Side-chain swaps in a nanobody against ribosome-binding factor A

The target is ribosome-binding factor A from Actinomycetota, a bacterial protein that helps the small ribosomal subunit mature. The site spans helices, loops and a stretch of strand, and it mixes charged side chains with hydrophobic patches and exposed backbone.

Target sequence: MSEPNQRMRRVNSIVRAILAREVEMLDDARLNLVSITGVDTAPNLRTATVYLSALDMSGIDEVVDTLNSNTHRFQAVLGREVRMKYTPVLTFEADPAVISAERIERLLRDLGEEE

Starting nanobody: DVQLVESGGGLVQAGGSLRLSCAASGFTARIINSYWGRQAPGKGREWVSGITSRTGSTAYASSVKGRFTISRDNAKNTLYLQMNNLKPEDTALYYCVKRVLIEGPSGYYVTYYDYWGQGTQVTVSS

Computed backbone of the complex, before any changes:
Amino acid sequence: MSEPNQRMRRVNSIVRAILAREVEMLDDARLNLVSITGVDTAPNLRTATVYLSALDMSGIDEVVDTLNSNTHRFQAVLGREVRMKYTPVLTFEADPAVISAERIERLLRDLGEEE
Amino acid sequence: DVQLVESGGGLVQAGGSLRLSCAASGFTARIINSYWGRQAPGKGREWVSGITSRTGSTAYASSVKGRFTISRDNAKNTLYLQMNNLKPEDTALYYCVKRVLIEGPSGYYVTYYDYWGQGTQVTVSS
Repeated sequence: MSEPNQRMRRVNSIVRAILAREVEMLDDARLNLVSITGVDTAPNLRTATVYLSALDMSGIDEVVDTLNSNTHRFQAVLGREVRMKYTPVLTFEADPAVISAERIERLLRDLGEEE
Repeated sequence: DVQLVESGGGLVQAGGSLRLSCAASGFTARIINSYWGRQAPGKGREWVSGITSRTGSTAYASSVKGRFTISRDNAKNTLYLQMNNLKPEDTALYYCVKRVLIEGPSGYYVTYYDYWGQGTQVTVSS
């Protein structure tokens, strides 16, 4: 018997895979250079947050806005390809773990300069 | 073995031009994206420009738009970056990256693989 968290992990993995393929199908150099690092689907399946990273996080907000403007396309693909009770409303966000790593790298550079 | 080999870097005075090349070999999976990144001493990595494999759609970082042009030669399996009107702040190690998307047998698992070149140094003097 799967625990609820492991069941949701499988849902999250399926959603991530479908969205990654659909982002690639947009064939947009600005969008295809980001990674979907994770998906957090609510247990009631009505909402999901999609996390993004990029090589250079300084431009990530524009990518997030662009993807959030296309949520109907992504939700339509999910509804067609996945047997879920509901098709979740998607929100794209920059991955906070990636933002934290970039800040740590900056701090390490600053500390090296103090010596 | 997958290899990405950059060339064309060097020392140039401000206002000058350079053309970078990235020769690719050994890929067995389909490349979905190719792009140039750069890293200046003591700074984080910066995405510079990318090109998609399907249609050749291009995009540029705002700091280089209008000065840099990405292109490719599919027959030579080579990616290019034409850099014009170079500025001292363009000084960095420039590297090419090629991305493949690998799907598991059921289609419910995906992995991004990014292959990186070693880079070519560009130094712009004032």

All structures and binding effects here are computed, and none has been measured. Numbering runs sequentially along each chain, with no antibody scheme. Each step is compared with the parent sequence, meaning the best design so far. Swaps are always in the binder, whose three binding loops are CDR1, CDR2 and CDR3.

Step 1 swaps isoleucine 32 to lysine in CDR1 and tyrosine 112 to phenylalanine in CDR3, which is expected to reduce affinity sharply. In the parent, Ile32 rests against target Glu24, while Tyr112 lies on target Ser35 and hydrogen bonds to the backbone of target Ile36. Lysine could in principle pair with the glutamate, but the variant cannot be placed reliably, and neither swap can be blamed alone.

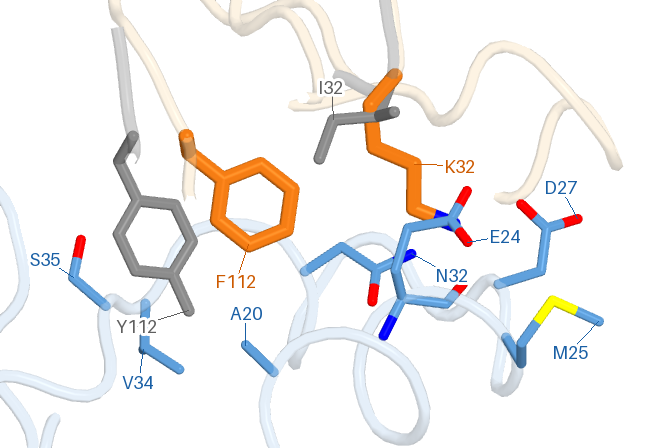
Isoleucine 32 to lysine and tyrosine 112 to phenylalanine, overlaid on the parent pose, with old side chains gray, new ones orange, and target residues including Glu24 and Ser35 blue. The close-ups each come from a single predicted structure, whose polar contacts are dashed; the description keeps to bonds found in a majority of the models.

Step 2 changes threonine 52 to serine in CDR2 and arginine 99 to lysine in CDR3. Affinity is expected to be greatly reduced. Thr52 hydrogen bonds to target Asp27 and fits against the stretch from there to target Ala29. Arg99 bonds to target Ser35 and the backbone of target Val34. Both swaps look conservative, yet no dependable binding mode remains, perhaps because serine lacks a packing methyl and lysine cannot match arginine's spread of hydrogen bond donors.

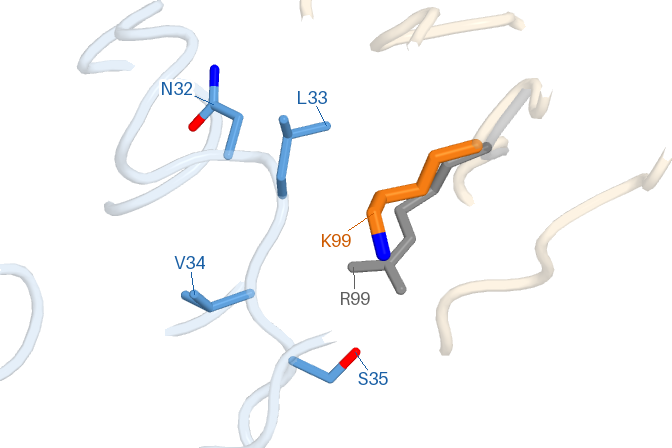
Arginine 99 to lysine, overlaid on the parent pose beside target Asn32 through Ser35.

In step 3, tyrosine 35 to lysine in CDR1 and arginine 54 to lysine in CDR2 are expected to reduce affinity severely. Tyr35 covers target Leu33 and Leu55, and Arg54 leans on target Asp27. The variant's position is uncertain. A charge facing two leucines is a plausible cause, although the swaps are not separated.

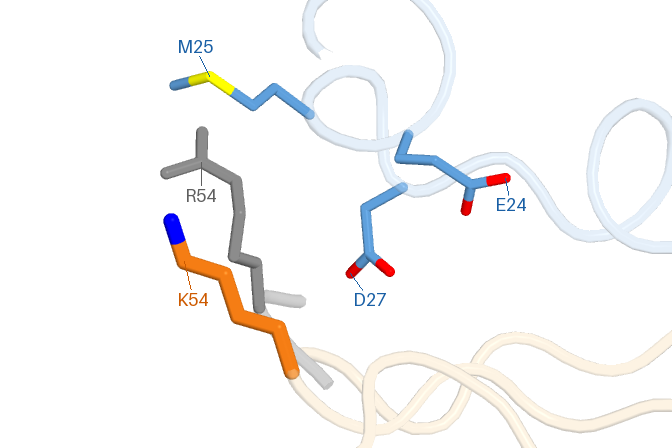
Arginine 54 to lysine, with target Glu24, Met25 and Asp27.

Step 4, threonine 58 to leucine in CDR2, is expected to reduce affinity. Both side chains only graze target Ala29, so the contacts do not explain the loss. The starting nanobody remains the parent sequence.

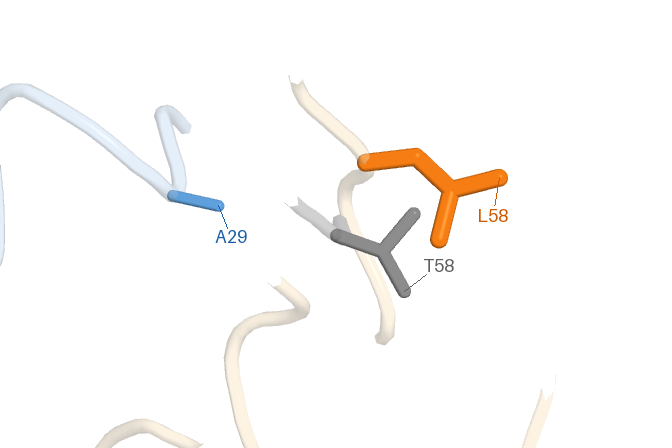
Threonine 58 to leucine near target Ala29.

Step 5 pairs asparagine 33 to valine in CDR1 with threonine 55 to serine in CDR2, and together they are expected to enhance affinity. Val33 meets target Asn32 and Leu33 as the asparagine did, and a nonpolar side chain may suit that leucine better. Ser55 gives up threonine's packing against target Asp27 but keeps the hydrogen bond. Next door, binder Arg54 gains a salt bridge to target Glu24. Either swap could be responsible, and both enter the parent sequence.

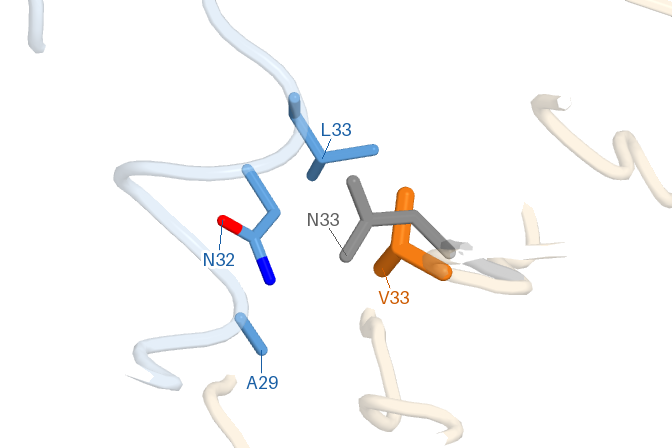
Asparagine 33 to valine, with target Ala29, Asn32 and Leu33.

Step 6 takes alanine 59 to arginine in CDR2, and a large reduction in affinity is expected. Ala59 lightly brushes target Ala29 and Arg30, whereas the arginine variant finds no convincing fit. A long, positive side chain may be crowded here or repelled by the target's arginine.

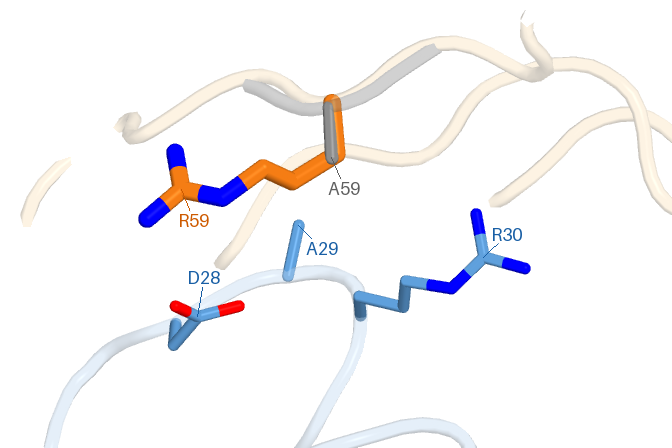
Alanine 59 to arginine, overlaid on the parent pose near target Asp28, Ala29 and Arg30.

Step 7 makes two CDR3 swaps, valine 110 to glycine and tyrosine 112 to lysine, which are expected to reduce affinity steeply. Val110 sits against target Ala17 and bonds through its backbone to target Arg16. In this parent, Tyr112 simply rests on target Ser35. The variant has no reliable placement, possibly because it sheds packing surface, loosens the loop and brings a positive charge near target Arg16.

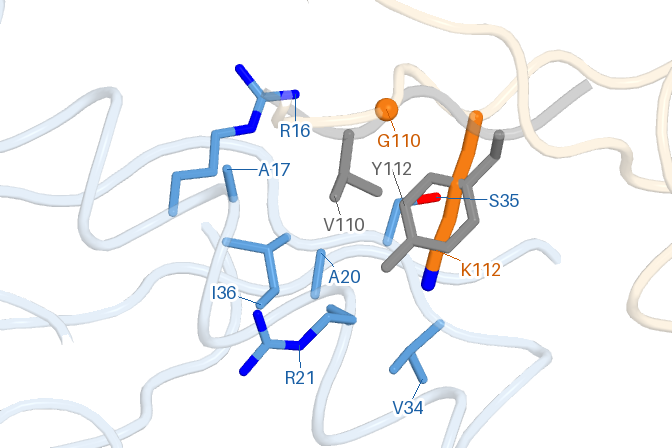
Valine 110 to glycine and tyrosine 112 to lysine, with target residues including Arg16, Ala17 and Ser35.

For step 8, tyrosine 108 to threonine and tyrosine 112 to threonine, both in CDR3, are expected to leave affinity much reduced. Tyr108 contacts target Ile14 and makes a backbone hydrogen bond to target Ser13, while Tyr112 contacts target Ser35. Short, branched threonines may not reach these partners, but the modelled complex is too uncertain to tell.

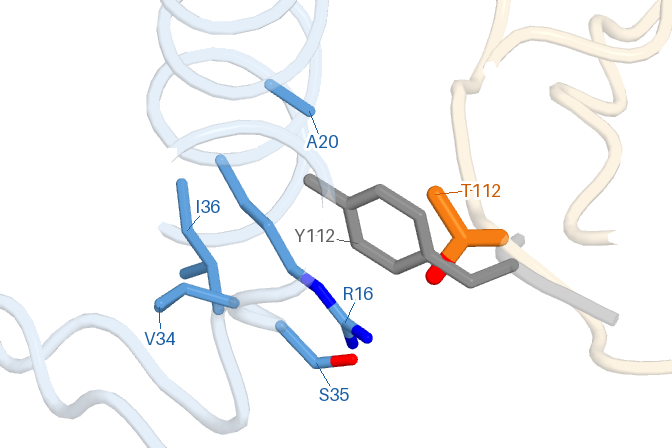
Tyrosine 112 to threonine, with target Arg16, Ala20 and Val34 through Ile36.

Step 9 swaps tyrosine 112 to aspartate alone and is expected to reduce affinity. Asp112 still touches target Ser35 and adds a hydrogen bond to it, and binder Tyr60 gains a backbone hydrogen bond to target Arg30. Those bonds apparently do not repay the loss of the ring or the cost of taking a carboxylate out of water.

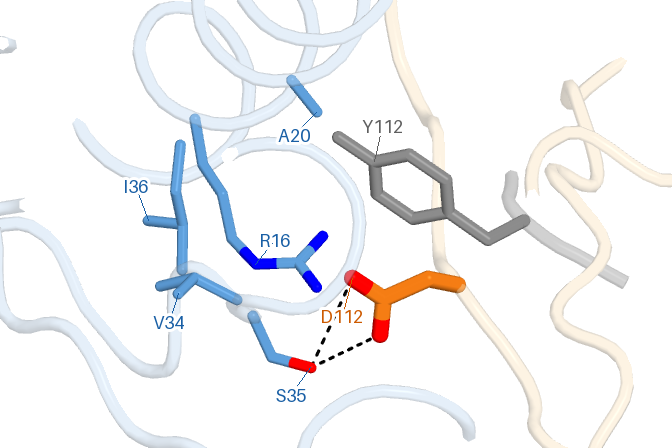
Tyrosine 112 to aspartate, with target Ser35 and its neighbours Val34 and Ile36.

Step 10 combines arginine 30 to tyrosine in CDR1 with threonine 52 to asparagine in CDR2. The pair is expected to reduce affinity heavily. Binder Arg30 forms a salt bridge with target Glu24, which neutral tyrosine cannot keep, and asparagine may not copy the close fit of Thr52 against target Asp27 through Ala29. With no trustworthy pose, either loss could be the cause.

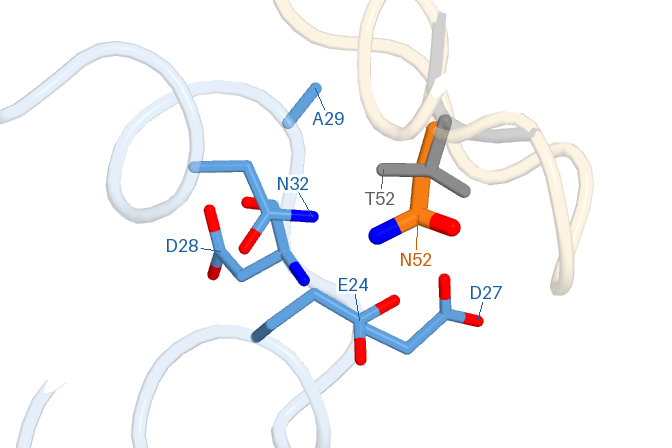
Threonine 52 to asparagine, overlaid on the parent pose near target Asp27, Asp28 and Ala29.

Step 11 is tyrosine 112 to phenylalanine by itself, and it is expected to reduce affinity greatly. The ring loses its contact with target Ser35 and meets target Ala20 instead. Only a hydroxyl is removed, so that group probably helps hold the side chain against the strand. This would fit the milder loss with aspartate, which stays on target Ser35.

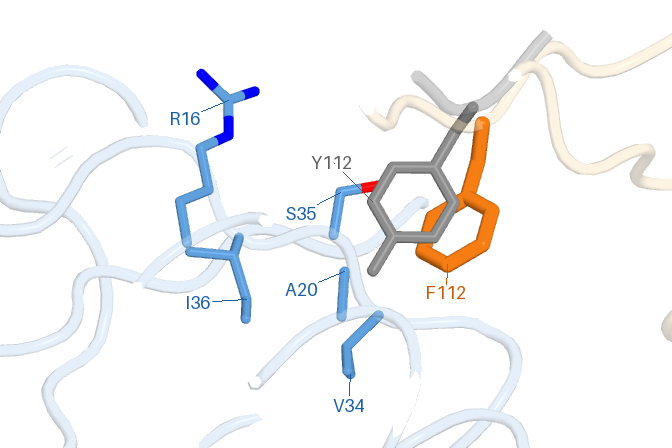
Tyrosine 112 to phenylalanine, with target residues including Ala20, Ser35 and Ile36.

Step 12 brings valine 33 to tyrosine in CDR1 and arginine 99 to phenylalanine in CDR3, with a major reduction in affinity expected. Val33 nestles against target Asn32 and Leu33. In this parent, Arg99 lies on target Leu33 and hydrogen bonds to target Ser35 and the backbone of target Asn32, Leu33 and Val34. A phenylalanine side chain cannot make those bonds, and tyrosine may crowd the same patch. The variant settles into no clear position.

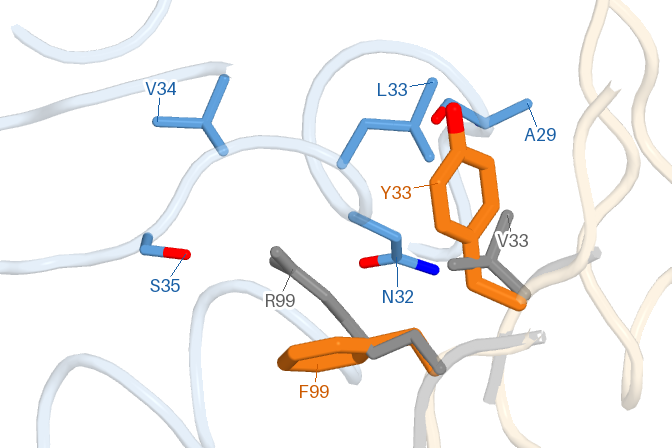
Valine 33 to tyrosine and arginine 99 to phenylalanine, overlaid on the parent pose beside target Asn32 through Ser35.

In step 13, arginine 99 to asparagine and tyrosine 109 to glycine, both in CDR3, are expected to reduce affinity drastically. Asparagine can hydrogen bond but is probably too short to replace Arg99 along target Asn32 through Ser35. Tyr109 only skims target Ser13 and Ala17, though glycine there could loosen the loop. No credible complex emerges to separate these explanations.

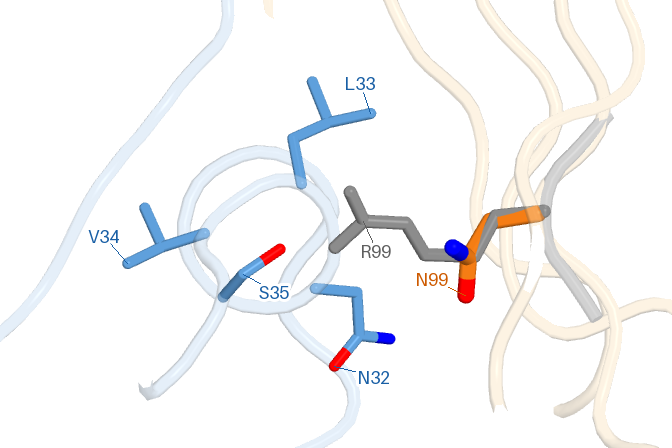
Arginine 99 to asparagine, overlaid on the parent pose beside target Asn32 through Ser35.

Step 14, threonine 111 to glutamate in CDR3, is expected to enhance affinity. Neither residue makes a lasting contact with the target, but binder Leu101 now rests against target Arg21. The benefit may therefore be indirect, through the shape of the loop. Glu111 joins the parent sequence.

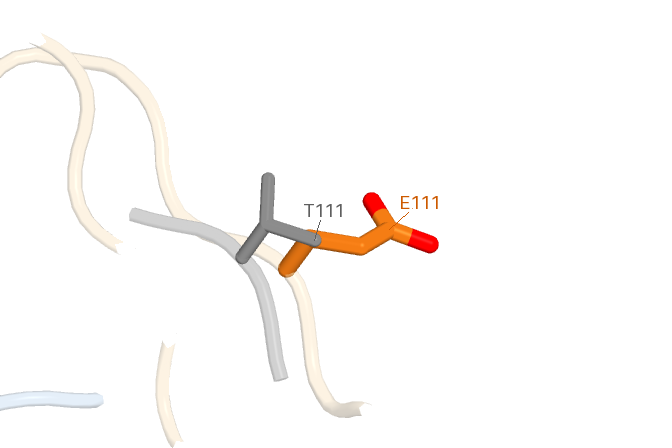
Threonine 111 to glutamate, with no target residue close enough to be drawn.

Step 15 swaps tyrosine 108 to glutamate and valine 110 to alanine, and affinity is expected to be reduced. Glu108 only brushes target Ser13, losing the tyrosine's backbone bond to it and its contact with target Ile14. Ala110 touches target Ala17 and Arg21 but lacks valine's backbone bond to target Arg16. This part of CDR3 appears to sit less well along the helix.

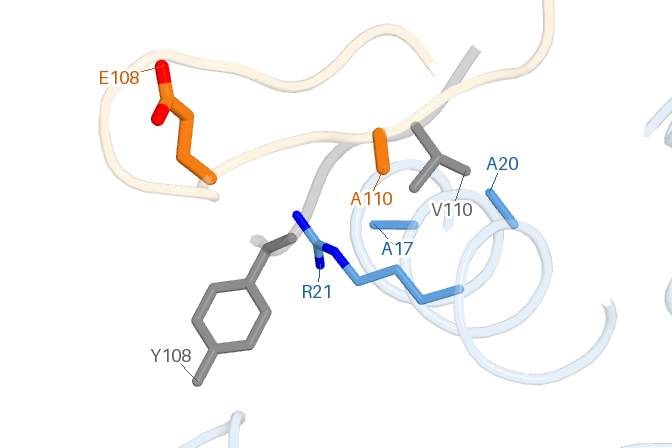
Tyrosine 108 to glutamate and valine 110 to alanine, with the parent overlaid on the new pose near target Ala17, Ala20 and Arg21.

Step 16 makes tyrosine 108 to glutamate on its own, which is expected to leave affinity about unchanged. The backbone bond to target Ser13 survives, while the contact with target Ile14 goes. The ring thus seems dispensable, and the loss in step 15 points to Ala110, alone or together with Glu108. The parent sequence keeps Tyr108.

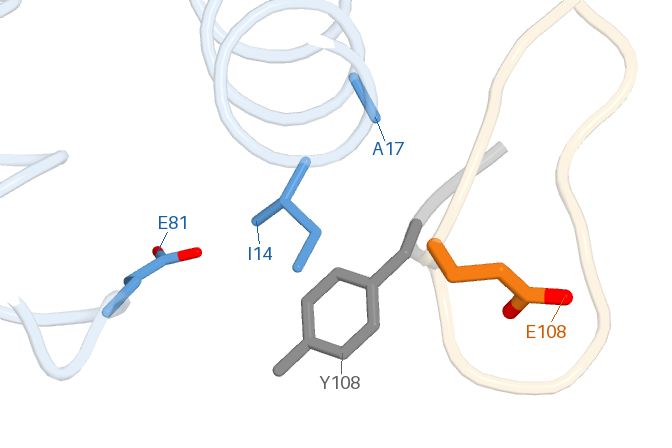
Tyrosine 108 to glutamate, with target Ile14, Ala17 and Glu81.

Step 17 joins alanine 29 to valine in CDR1 with tyrosine 108 to glutamate, a combination expected to enhance affinity. Glu108 keeps both the backbone bond to target Ser13 and the contact with target Ile14, and it adds a salt bridge to target Arg10. Binder position 29 has no consistent target contact before or after. Since Glu108 alone is neutral, Val29 appears to contribute, by itself or in combination, though the contacts do not show how. Both swaps are kept.

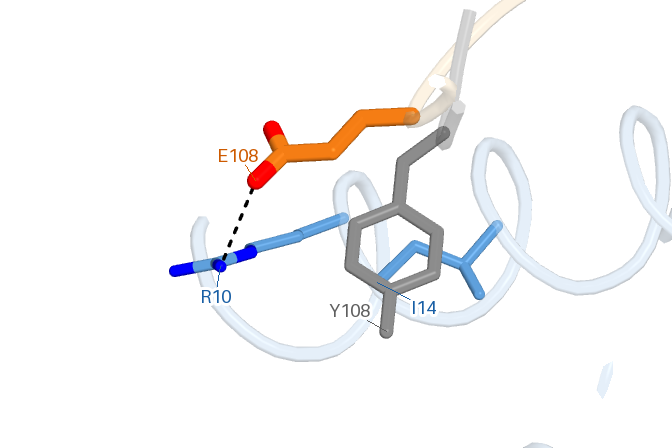
Tyrosine 108 to glutamate, with the parent overlaid on the new pose near target Arg10 and Ile14.

The best design overall comes from step 17 and differs from the start by Val29, Val33, Ser55, Glu108 and Glu111. Together these swaps are expected to enhance affinity greatly, and the interface is modelled with confidence.

Final nanobody: DVQLVESGGGLVQAGGSLRLSCAASGFTVRIIVSYWGRQAPGKGREWVSGITSRSGSTAYASSVKGRFTISRDNAKNTLYLQMNNLKPEDTALYYCVKRVLIEGPSGEYVEYYDYWGQGTQVTVSS

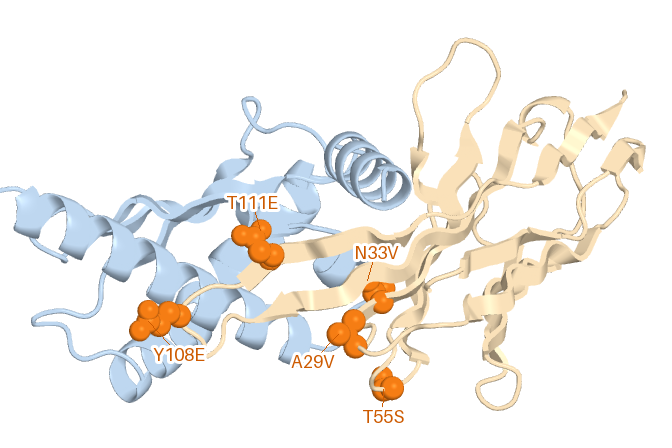
The whole final complex, with the target pale blue, the binder pale orange, and side chains that differ from the start as orange spheres.

On this target, the predictions favor a binder that meets the acidic patch with positive charges and small hydroxyl side chains: Arg30 and Arg54 for target Glu24, and Thr52, Ser55 and Ser57 for target Asp27. Target Leu33 takes hydrophobic cover from binder Val33, Tyr35 and framework Trp47. The target stretch from Asn32 to Ile36 is best served by arginine at binder position 99, with its reach and multiple donors, and by tyrosine at 112, with both ring and hydroxyl. Along the helix bearing target Arg10 and Arg16, the predictions favor binder Val110 for packing, Glu111 just off the contact surface, and Glu108 when accompanied by Val29.

The predictions argue most directly against phenylalanine or aspartate at binder position 112, arginine at 59 and leucine at 58. Every replacement of binder Thr52, Arg99 or Val110 is also expected to reduce affinity, but each comes with a second swap, so the case for keeping those residues is less direct.